# An antibody against an AMP-binding enzyme

Our target is an AMP-binding enzyme from Pseudomonadota, possibly a single domain of it: MFISGGENVYPAEIEAVVAGIAGVKEAATVGVADERWGEVGHLFWVAHPGASVACRHSGSSSRNLARYKTPKHFSRIDALPRNGAGKVLKIFLREMAATETVSE

We start from this antibody Fv: VH: QVQLQESGPGLVKPSQTLSLSCTVSGGSISSNADSLSWIRQYPGKGLEWIGYIVGGGLILYNPSLKSRITISQHTSENQFSLKLNSVTVADTAVYYCARLHAPSLSDEKSFIWGQGTMVTVSS VL: QSVLTQPPSASGSPGQSVTISCTGTSSDIGDDDYFSWYQHHPGKAPKLIISEESERLSGVPDRFSGSKSGNTASLTVSGLQAEDEAEYYCSSTTDSGIEVFGGGTKLTVL

Predicted complex (target, then binder):
């Protein structure tokens, strides 16, 4: 969970919507610092082999997420970083997000 | 069938560096999709996580050991390794390597531990 | 300090059910955290049996089940069999990615 504009945002809800998009194998969402909202969502997604769909396009917003829940950032990666029990390691996703924000 | 095997010295003197390697057989280490971990069990105590290397380069160590640990992935040799500097008797333990290979997170074969190797630190 | 507290022992007769608890006792382990369970027969490799991304791994008997309420995870072994005698460890991962294990529970089949 992270807080965006004073509202609770649950990554699992976002991830469920995104998992329904054709070509998306899996996804994970982290909250990242934002000067305007406190935190906003950064979505990381993994494509099925041969897929090229970009999750940041408007098709994701038509899946009934409230505006404050919709991620502001999207990144495609080859695989989600997981520990030995299969838990997604969000510390590494947050580090990746910080690097991309500086570069943009 | 994928198996992991730890190897290294069974006896190490205090102040030396403990070096262990873990060899994967029956499969290959992925350069970017595996989680490779080291865990230990001190005699008569529970398990302690040492650290992991994930995606071929994302590393995290147990803070209590961080200054003494190096974990490395040797993908072409189908191995990964642990070095623990400046050992003391408190480092005497069974050392396990472990791997998650994530084509399926529901399959027990994706979550494999080695049999463990006993390392004694003694003068 | 992140700590997972388990009872040091548990026991049951064949065919009964036994529940092993695992409670997070630090601010780093809370009701948003996922718990995993490992089975460890002495002299063998530890084996992951329950993960929150996969409630029970394939090949693990369906008499093993996991649940969670707040910062307490529970492993239930129903229809207890002699082969279930082992040490059981819970584990969790802090938000910073640090893995922690419980002290372990020795399950005895009477």
């Amino acid at each position: 969970m992270f807080i965006s504009g004073g509202e609770n945002v649950y990554p699992a809800e976002i991830e469920a919507v995104v998992a329904g998009i054709a070509g998306v194998k899996e996804a994970a969402t982290v909250g990242v610092a934002d000067e305007r909202w406190g935190e906003v969502g950064h979505l990381f997604w993994v494509a099925h082999p041969g897929a090229s769909v970009a999750c940041r396009h408007s098709g994701s917003s038509s899946r009934n997420l409230a505006r404050y829940k919709t991620p502001k950032h999207f990144s495609r990666i080859d695989a989600l970083p997981r520990n030995g029990a299969g838990k997604v390691l969000k510390i590494f996703l947050r580090e990746m997000a910080a690097t991309e924000t500086v570069s943009e | 069938q994928v198996q992991l095997q730890e190897s290294g010295p069974g006896l190490v003197k205090p102040s030396q560096t403990l070096s262990l390697s873990c060899t994967v057989s029956g499969g290959s280490i992925s350069s970017n999709a595996d989680s490779l971990s080291w865990i230990r069990q001190y005699p008569g105590k529970g398990l302690e996580w040492i650290g992991y290397i994930v995606g071929g380069g994302l590393i995290l160590y147990n803070p209590s050991l961080k200054s003494r640990i190096t974990i490395s992935q040797h993908t072409s040799e189908n191995q990964f390794s642990l070095k623990l500097n400046s050992v003391t008797v408190a480092d005497t333990a069974v050392y396990y390597c472990a791997r998650l290979h994530a084509p399926s997170l529901s399959d027990e074969k994706s979550f494999i531990w080695g049999q463990g190797t006993m390392v004694t630190v003694s003068s | 300090q992140s700590v997972l507290t388990q009872p040091p022992s548990a026991s049951g007769s064949p065919g009964q059910s036994v529940t092993i608890s695992c409670t997070g006792t630090s601010s780093d382990i809370g009701d948003d955290d996922y718990f995993s369970w490992y089975q460890h027969h002495p002299g063998k490799a530890p084996k992951l049996i329950i993960s929150e991304e996969s409630e029970r791994l394939s090949g693990v008997p369906d008499r093993f089940s996991g649940s969670k309420s707040g910062n307490t995870a529970s492993l239930t072994v129903s229809g207890l069999q002699a082969e279930d005698e082992a040490e059981y460890y819970c584990s969790s991962t802090t938000d910073s990615g640090i893995e922690v294990f419980g002290g372990g529970t020795k399950l005895t089949v009477l």

Heavy-chain residues carry the prefix H:, light-chain residues L:, and target residues none. Numbering runs sequentially along each chain. Every structure and outcome you will see is computed, and none is measured.

The site is a loop running from D78 to K87, together with L89 and a helix bearing I91, F92, E95 and M96. Nearby lie K25, E26 and I77 on strands, and H48 and P49 on another loop.

At the start, H:S35 hydrogen-bonds to the backbone of R82, while H:L100 and H:L105 lean on that residue. H:Y52, H:V54 and H:L58 together cover P81, N83, L89 and F92, and H:F111 lies over G84 and A85. L:T93 and L:E99 hydrogen-bond to N83, and L:T93 and L:Y34 flank K87.

We compare each trial with the best design so far, which we call the reference.

## The light-chain edge and the central loop

Trial 1 is L:E53F/L:S96D, and computed binding goes down. Before the swaps, L:E53 in CDR-L2 has no steady partner and L:S96 in CDR-L3 only grazes I91. Afterwards, the complex cannot be placed with confidence. An acid beside a hydrophobic residue may be costly, but we cannot separate the two swaps.

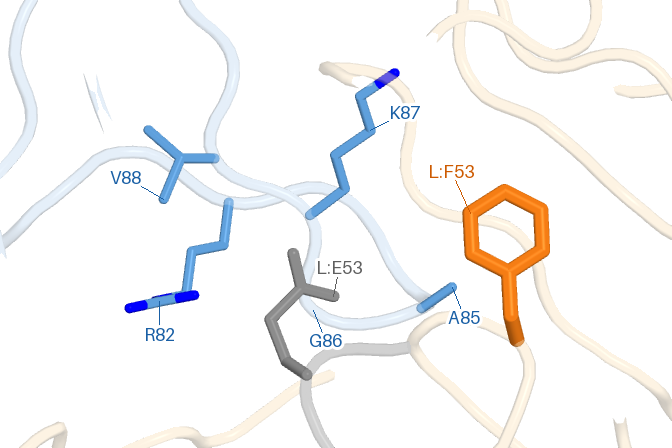
L:E53F near R82 and A85 to V88, with the variant laid onto the earlier pose, the old side chain gray, the new one orange and target residues blue. Throughout, dashed lines are the polar contacts of just the one model drawn; the discussion ignores those that don't recur across predictions.

In trial 2, H:A102Q is predicted to improve binding. The alanine in CDR-H3 has no lasting contact. Glutamine lies along R82 and hydrogen-bonds to it and to the backbone of L80, so its reach and its amide, both donor and acceptor, seem to suit this loop. H:L105 moves from R82 to P49, H:N32 meets D78, and the H:P103 backbone bonds to K25. This becomes the reference.

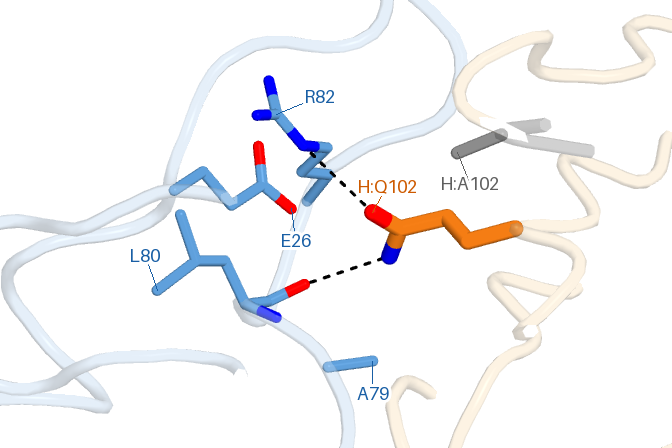
H:A102Q with E26, A79, L80 and R82.

Trial 3, H:L58M, leaves predicted binding about the same. Leucine in CDR-H2 rests on F92, and the longer methionine also reaches M96. Both suit a hydrophobic helix face, and the extra contact brings no clear gain, so leucine stays.

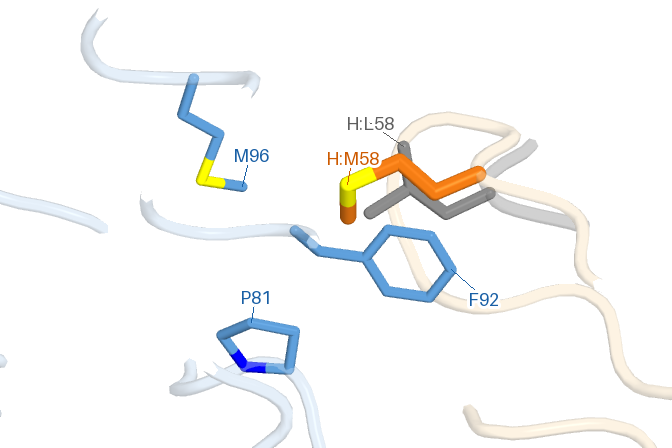
H:L58M with P81, F92 and M96.

With H:S35E/L:T93N/L:S96D, trial 4 ranks far lower. The variant has no reliable modelled arrangement. It replaces the serine that bonds to the R82 backbone, the threonine that bonds to N83 and K87, and the serine beside I91. Those close hydrogen bonds may need small side chains, though L:S96D, shared with trial 1, is also a suspect.

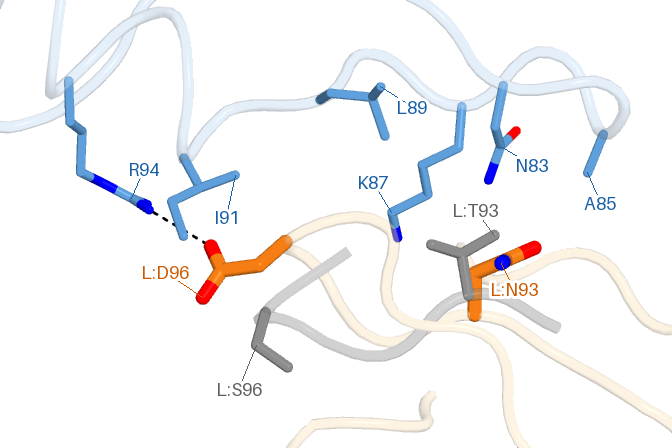
L:T93N and L:S96D with N83, A85, K87, L89, I91 and R94.

Trial 5 makes H:F111L, and predicted binding is weaker. In the reference, this CDR-H3 ring covers G84, A85 and G86, whereas leucine merely brushes G84. Glycines leave the backbone exposed, and a flat ring probably fits it better than a branched chain. Elsewhere, a salt bridge from L:D33 to K87 goes and the H:S104 backbone bonds to K25.

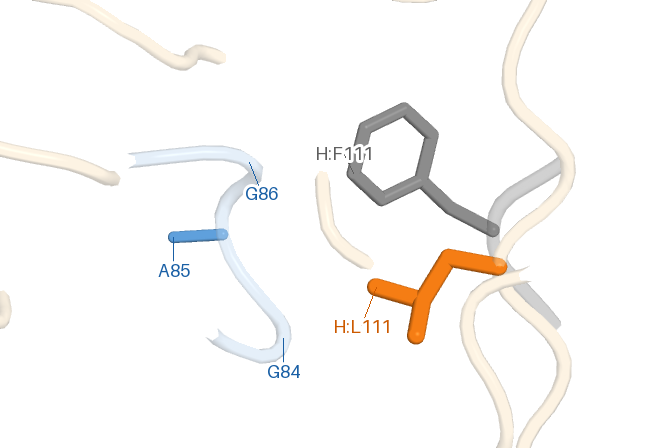
H:F111L with G84, A85 and G86.

## Around D78 and the helix face

Trial 6, H:A33R/L:T94S, is expected to enhance affinity. In CDR-H1, an alanine that just reaches A79 becomes an arginine that lies against D78 and bonds to its backbone. In CDR-L3, a glancing contact with K87 becomes a backbone hydrogen bond. H:D107 also forms a salt bridge with K25, and L:Y34 bonds to the A85 backbone, while the L:D33, H:P103 and H:L105 contacts with K87, K25 and P49 lapse. Either swap could be responsible, and we carry both forward.

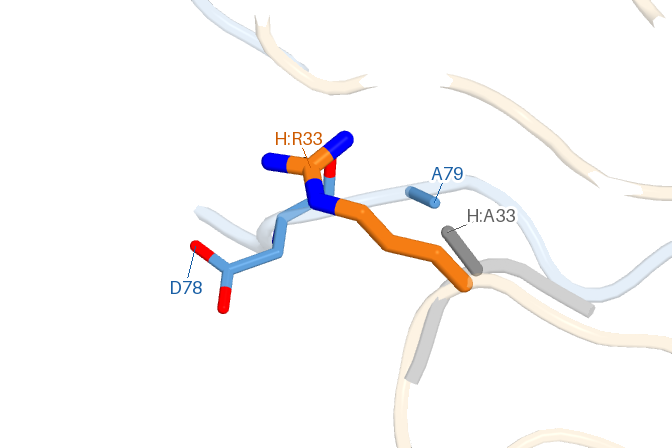
H:A33R with D78 and A79.

For H:G56Y, in trial 7, computed binding holds level. The CDR-H2 glycine has no steady contact, while tyrosine bonds to the backbones of D78 and A79 and meets M96. However, H:V54 loses P81, which may offset the gain. The reference stands.

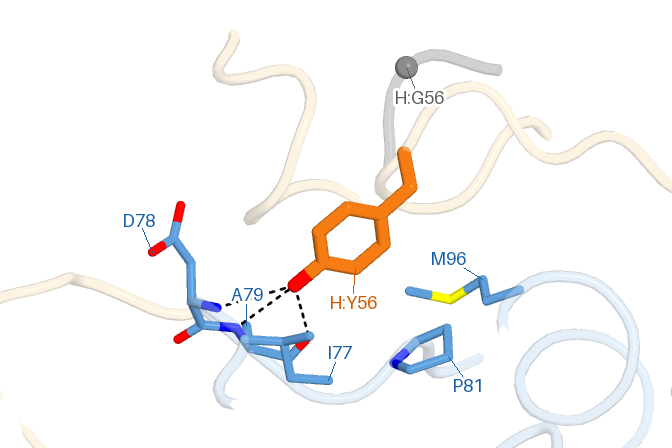
H:G56Y with I77, D78, A79, P81 and M96, the old binder laid onto the new pose.

Trial 8 is H:I59K, and the ranking hardly moves. Both side chains only skim F92, so this CDR-H2 position seems too peripheral for charge to matter. We keep isoleucine.

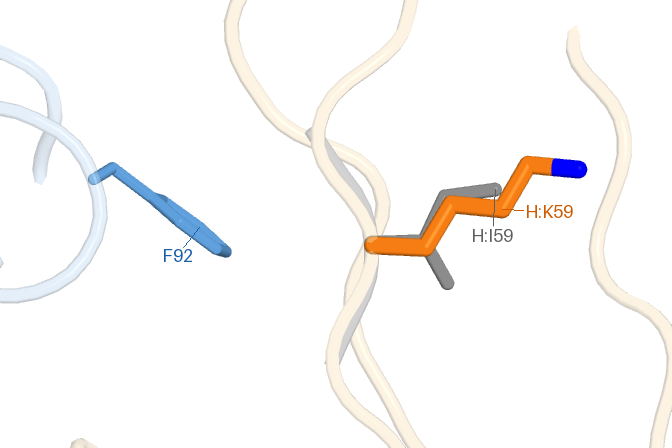
H:I59K with F92.

In trial 9, H:G55P/H:G56Y/H:L58M, predicted binding is stronger. Two glycines without steady partners give way to a proline that lightly touches A79 through R82, and a tyrosine that meets I77 and M96 and bonds to the D78 backbone. Methionine adds E95 to the F92 and M96 that leucine covers by now. H:P103 regains K25, and H:L105 regains P49.

Recall that the tyrosine and methionine each made little difference alone. Proline may stiffen CDR-H2 so that they settle together, but it is never tested singly. All three enter the reference.

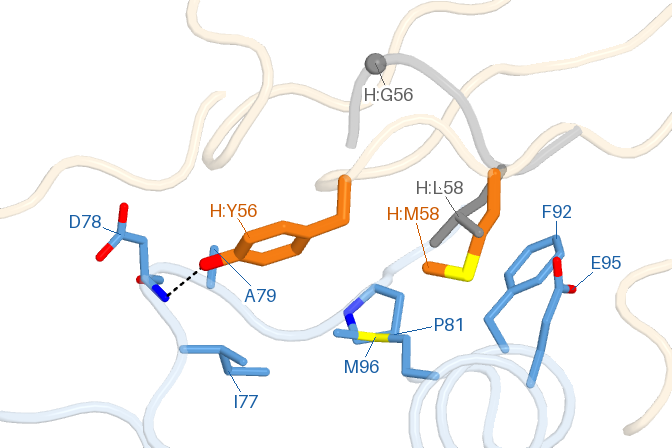
H:L58M and H:G56Y with I77, D78, A79, P81, F92, E95 and M96.

Trial 10, H:Y52V/H:M58V/L:D95I, ranks about level with the reference. H:V52 gives up N83, L89 and F92 for a faint touch on G84, and H:V58 keeps only F92. L:I95 trades a salt bridge with K87 for light contacts with K87, L89 and I91. Neighbours may compensate, as H:V54 shifts from F92 to L89 and H:Y56 picks up A79 and P81. We adopt none of these swaps.

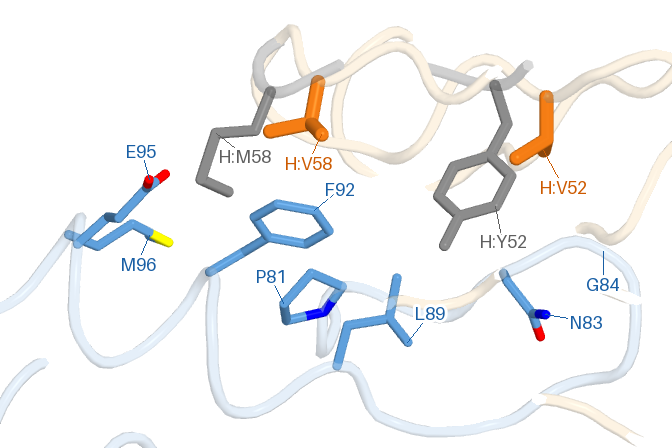
H:M58V and H:Y52V with P81, N83, G84, L89, F92, E95 and M96.

## Along the loop and its flanks

Trial 11 brings H:Q102D/L:Y34K/L:S36H, which is predicted to impair binding. Aspartate loses glutamine's bonds to L80 and R82, and although it pairs with K25, it sits near the like-charged E26. H:K109 likewise finds both an opposite and a like charge, at E26 and K25. In CDR-L1, lysine abandons the tyrosine's hold on A85 and G86 and keeps only K87, while histidine presses closer to A85 than serine does. The new salt bridges apparently cannot replace the lost fit to the loop, though no one swap can be blamed.

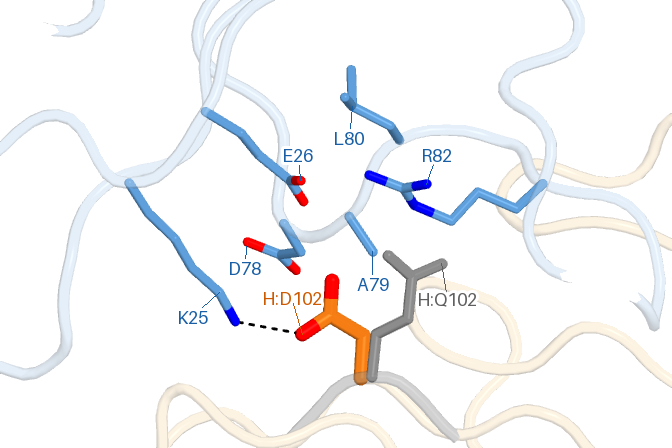
H:Q102D with K25, E26, D78, A79, L80 and R82.

After H:R33Y, in trial 12, computed binding goes down. Tyrosine still lies against D78 but lacks arginine's bond to its backbone, and H:Y52 slips off F92. This suggests that the position needs more than bulk, probably a flexible donor, with positive charge perhaps helping beside an acid.

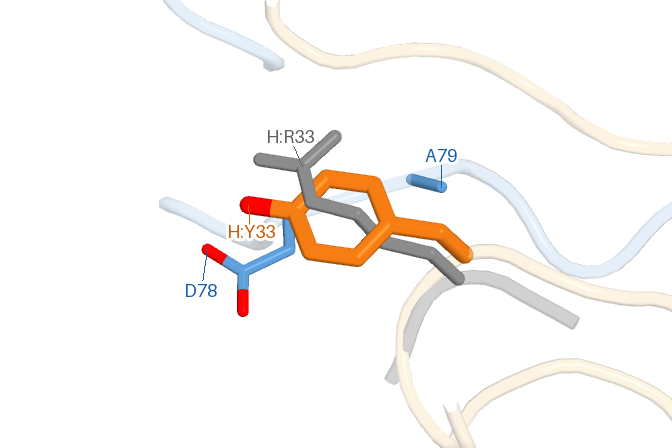
H:R33Y with D78 and A79.

Trial 13, L:S36R/L:D95R, is expected to reduce affinity sharply. L:R36 presses on A85, which serine only grazes, and L:Y34 loses its hold on that residue. L:R95 gives up the K87 salt bridge and scarcely reaches I91, while H:M58 shifts from E95 to P81. That bridge also vanishes in trial 10 at no net cost, so crowding at A85 or added positive charge near K87 is a likelier cause.

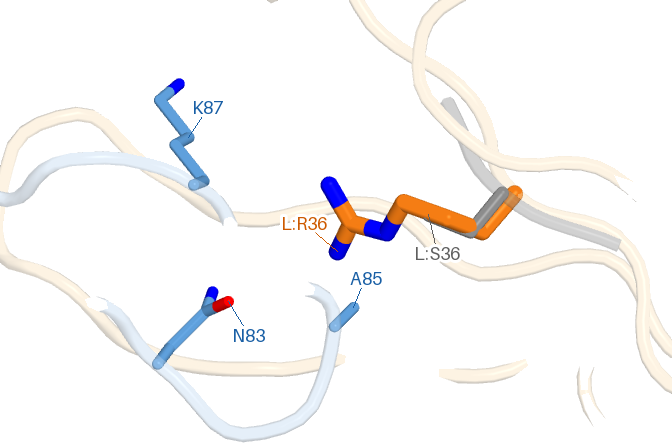
L:S36R with N83, A85 and K87.

Trial 14, H:I59L, leaves computed binding essentially unchanged. Leucine, like isoleucine, hardly reaches F92, so the different branching has little to act on. Isoleucine remains.

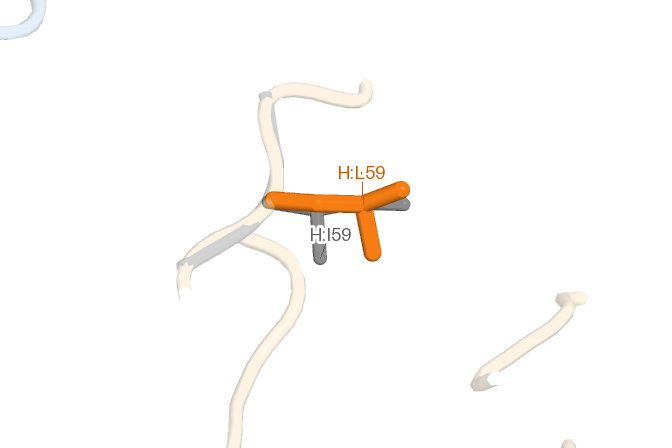
H:I59L, with no target residue near enough to draw.

Trial 15 repeats H:I59K on the present reference, and it ranks about the same. The contact with F92 stays marginal even with CDR-H2 remodelled, and the swap is not kept.

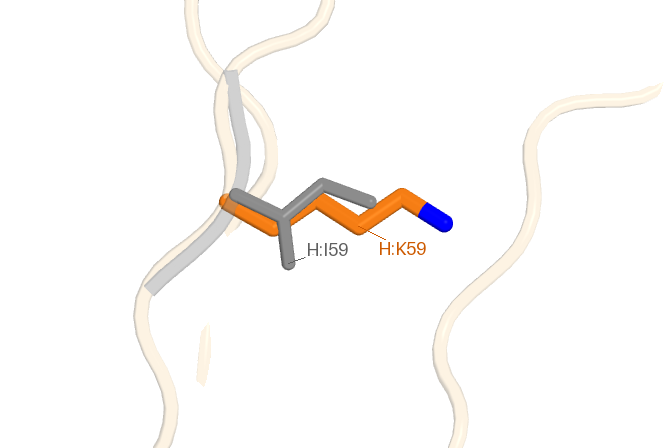
H:I59K, with no target residue close enough to show.

With H:F111Y in trial 16, predicted binding is much as before. Tyrosine keeps G86 but lets go of G84 and A85, and H:L105 leaves P49. Set beside leucine in trial 5, this suggests that an aromatic ring matters more than covering all three residues. Phenylalanine stays.

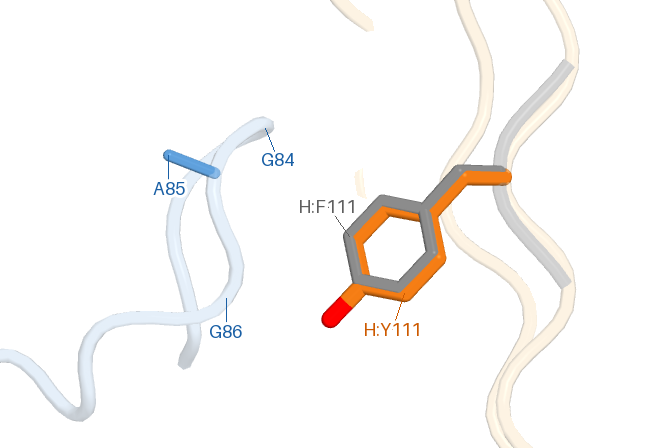
H:F111Y with G84, A85 and G86.

## What the target asks of a binder

The best design comes from trial 9 and carries H:A33R/H:G55P/H:G56Y/H:L58M/H:A102Q/L:T94S. Its predicted binding is far stronger than the starting design's, with moderate confidence in the modelled interface.

Its sequences are: VH: QVQLQESGPGLVKPSQTLSLSCTVSGGSISSNRDSLSWIRQYPGKGLEWIGYIVPYGMILYNPSLKSRITISQHTSENQFSLKLNSVTVADTAVYYCARLHQPSLSDEKSFIWGQGTMVTVSS VL: QSVLTQPPSASGSPGQSVTISCTGTSSDIGDDDYFSWYQHHPGKAPKLIISEESERLSGVPDRFSGSKSGNTASLTVSGLQAEDEAEYYCSSTSDSGIEVFGGGTKLTVL

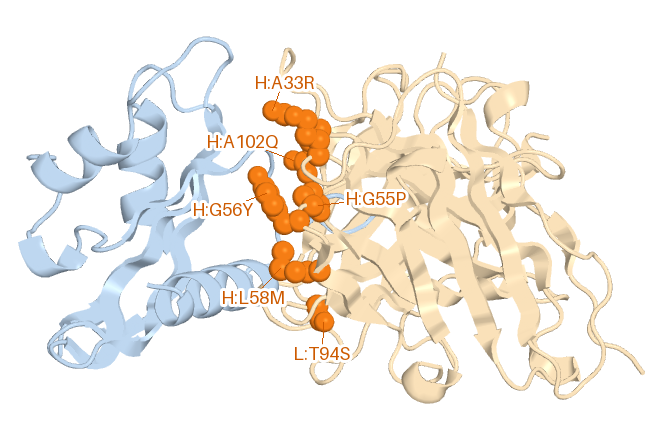
The whole final complex, with the target pale blue, the binder pale orange and side chains that differ from the start as orange spheres.

The predictions favor a binder that follows the D78 to K87 loop and hydrogen-bonds to its backbone. The clearest preferences are glutamine at H:102 for L80 and R82, arginine over tyrosine at H:33 for D78, and an aromatic ring at H:111 for the glycine-rich turn. H:P55, H:Y56 and H:M58 are favored as a set, with the latter two covering I77 and the helix face. H:59 tolerates each swap tried, and smaller side chains at H:52 and H:58 pass in one combination.

On evidence from combined swaps, the predictions also favor keeping small polar residues at H:35, L:93 and L:94, and tyrosine at L:34. They argue for avoiding aspartate at L:96 or H:102, bulk at L:36 beside A85, and added positive charge around K87.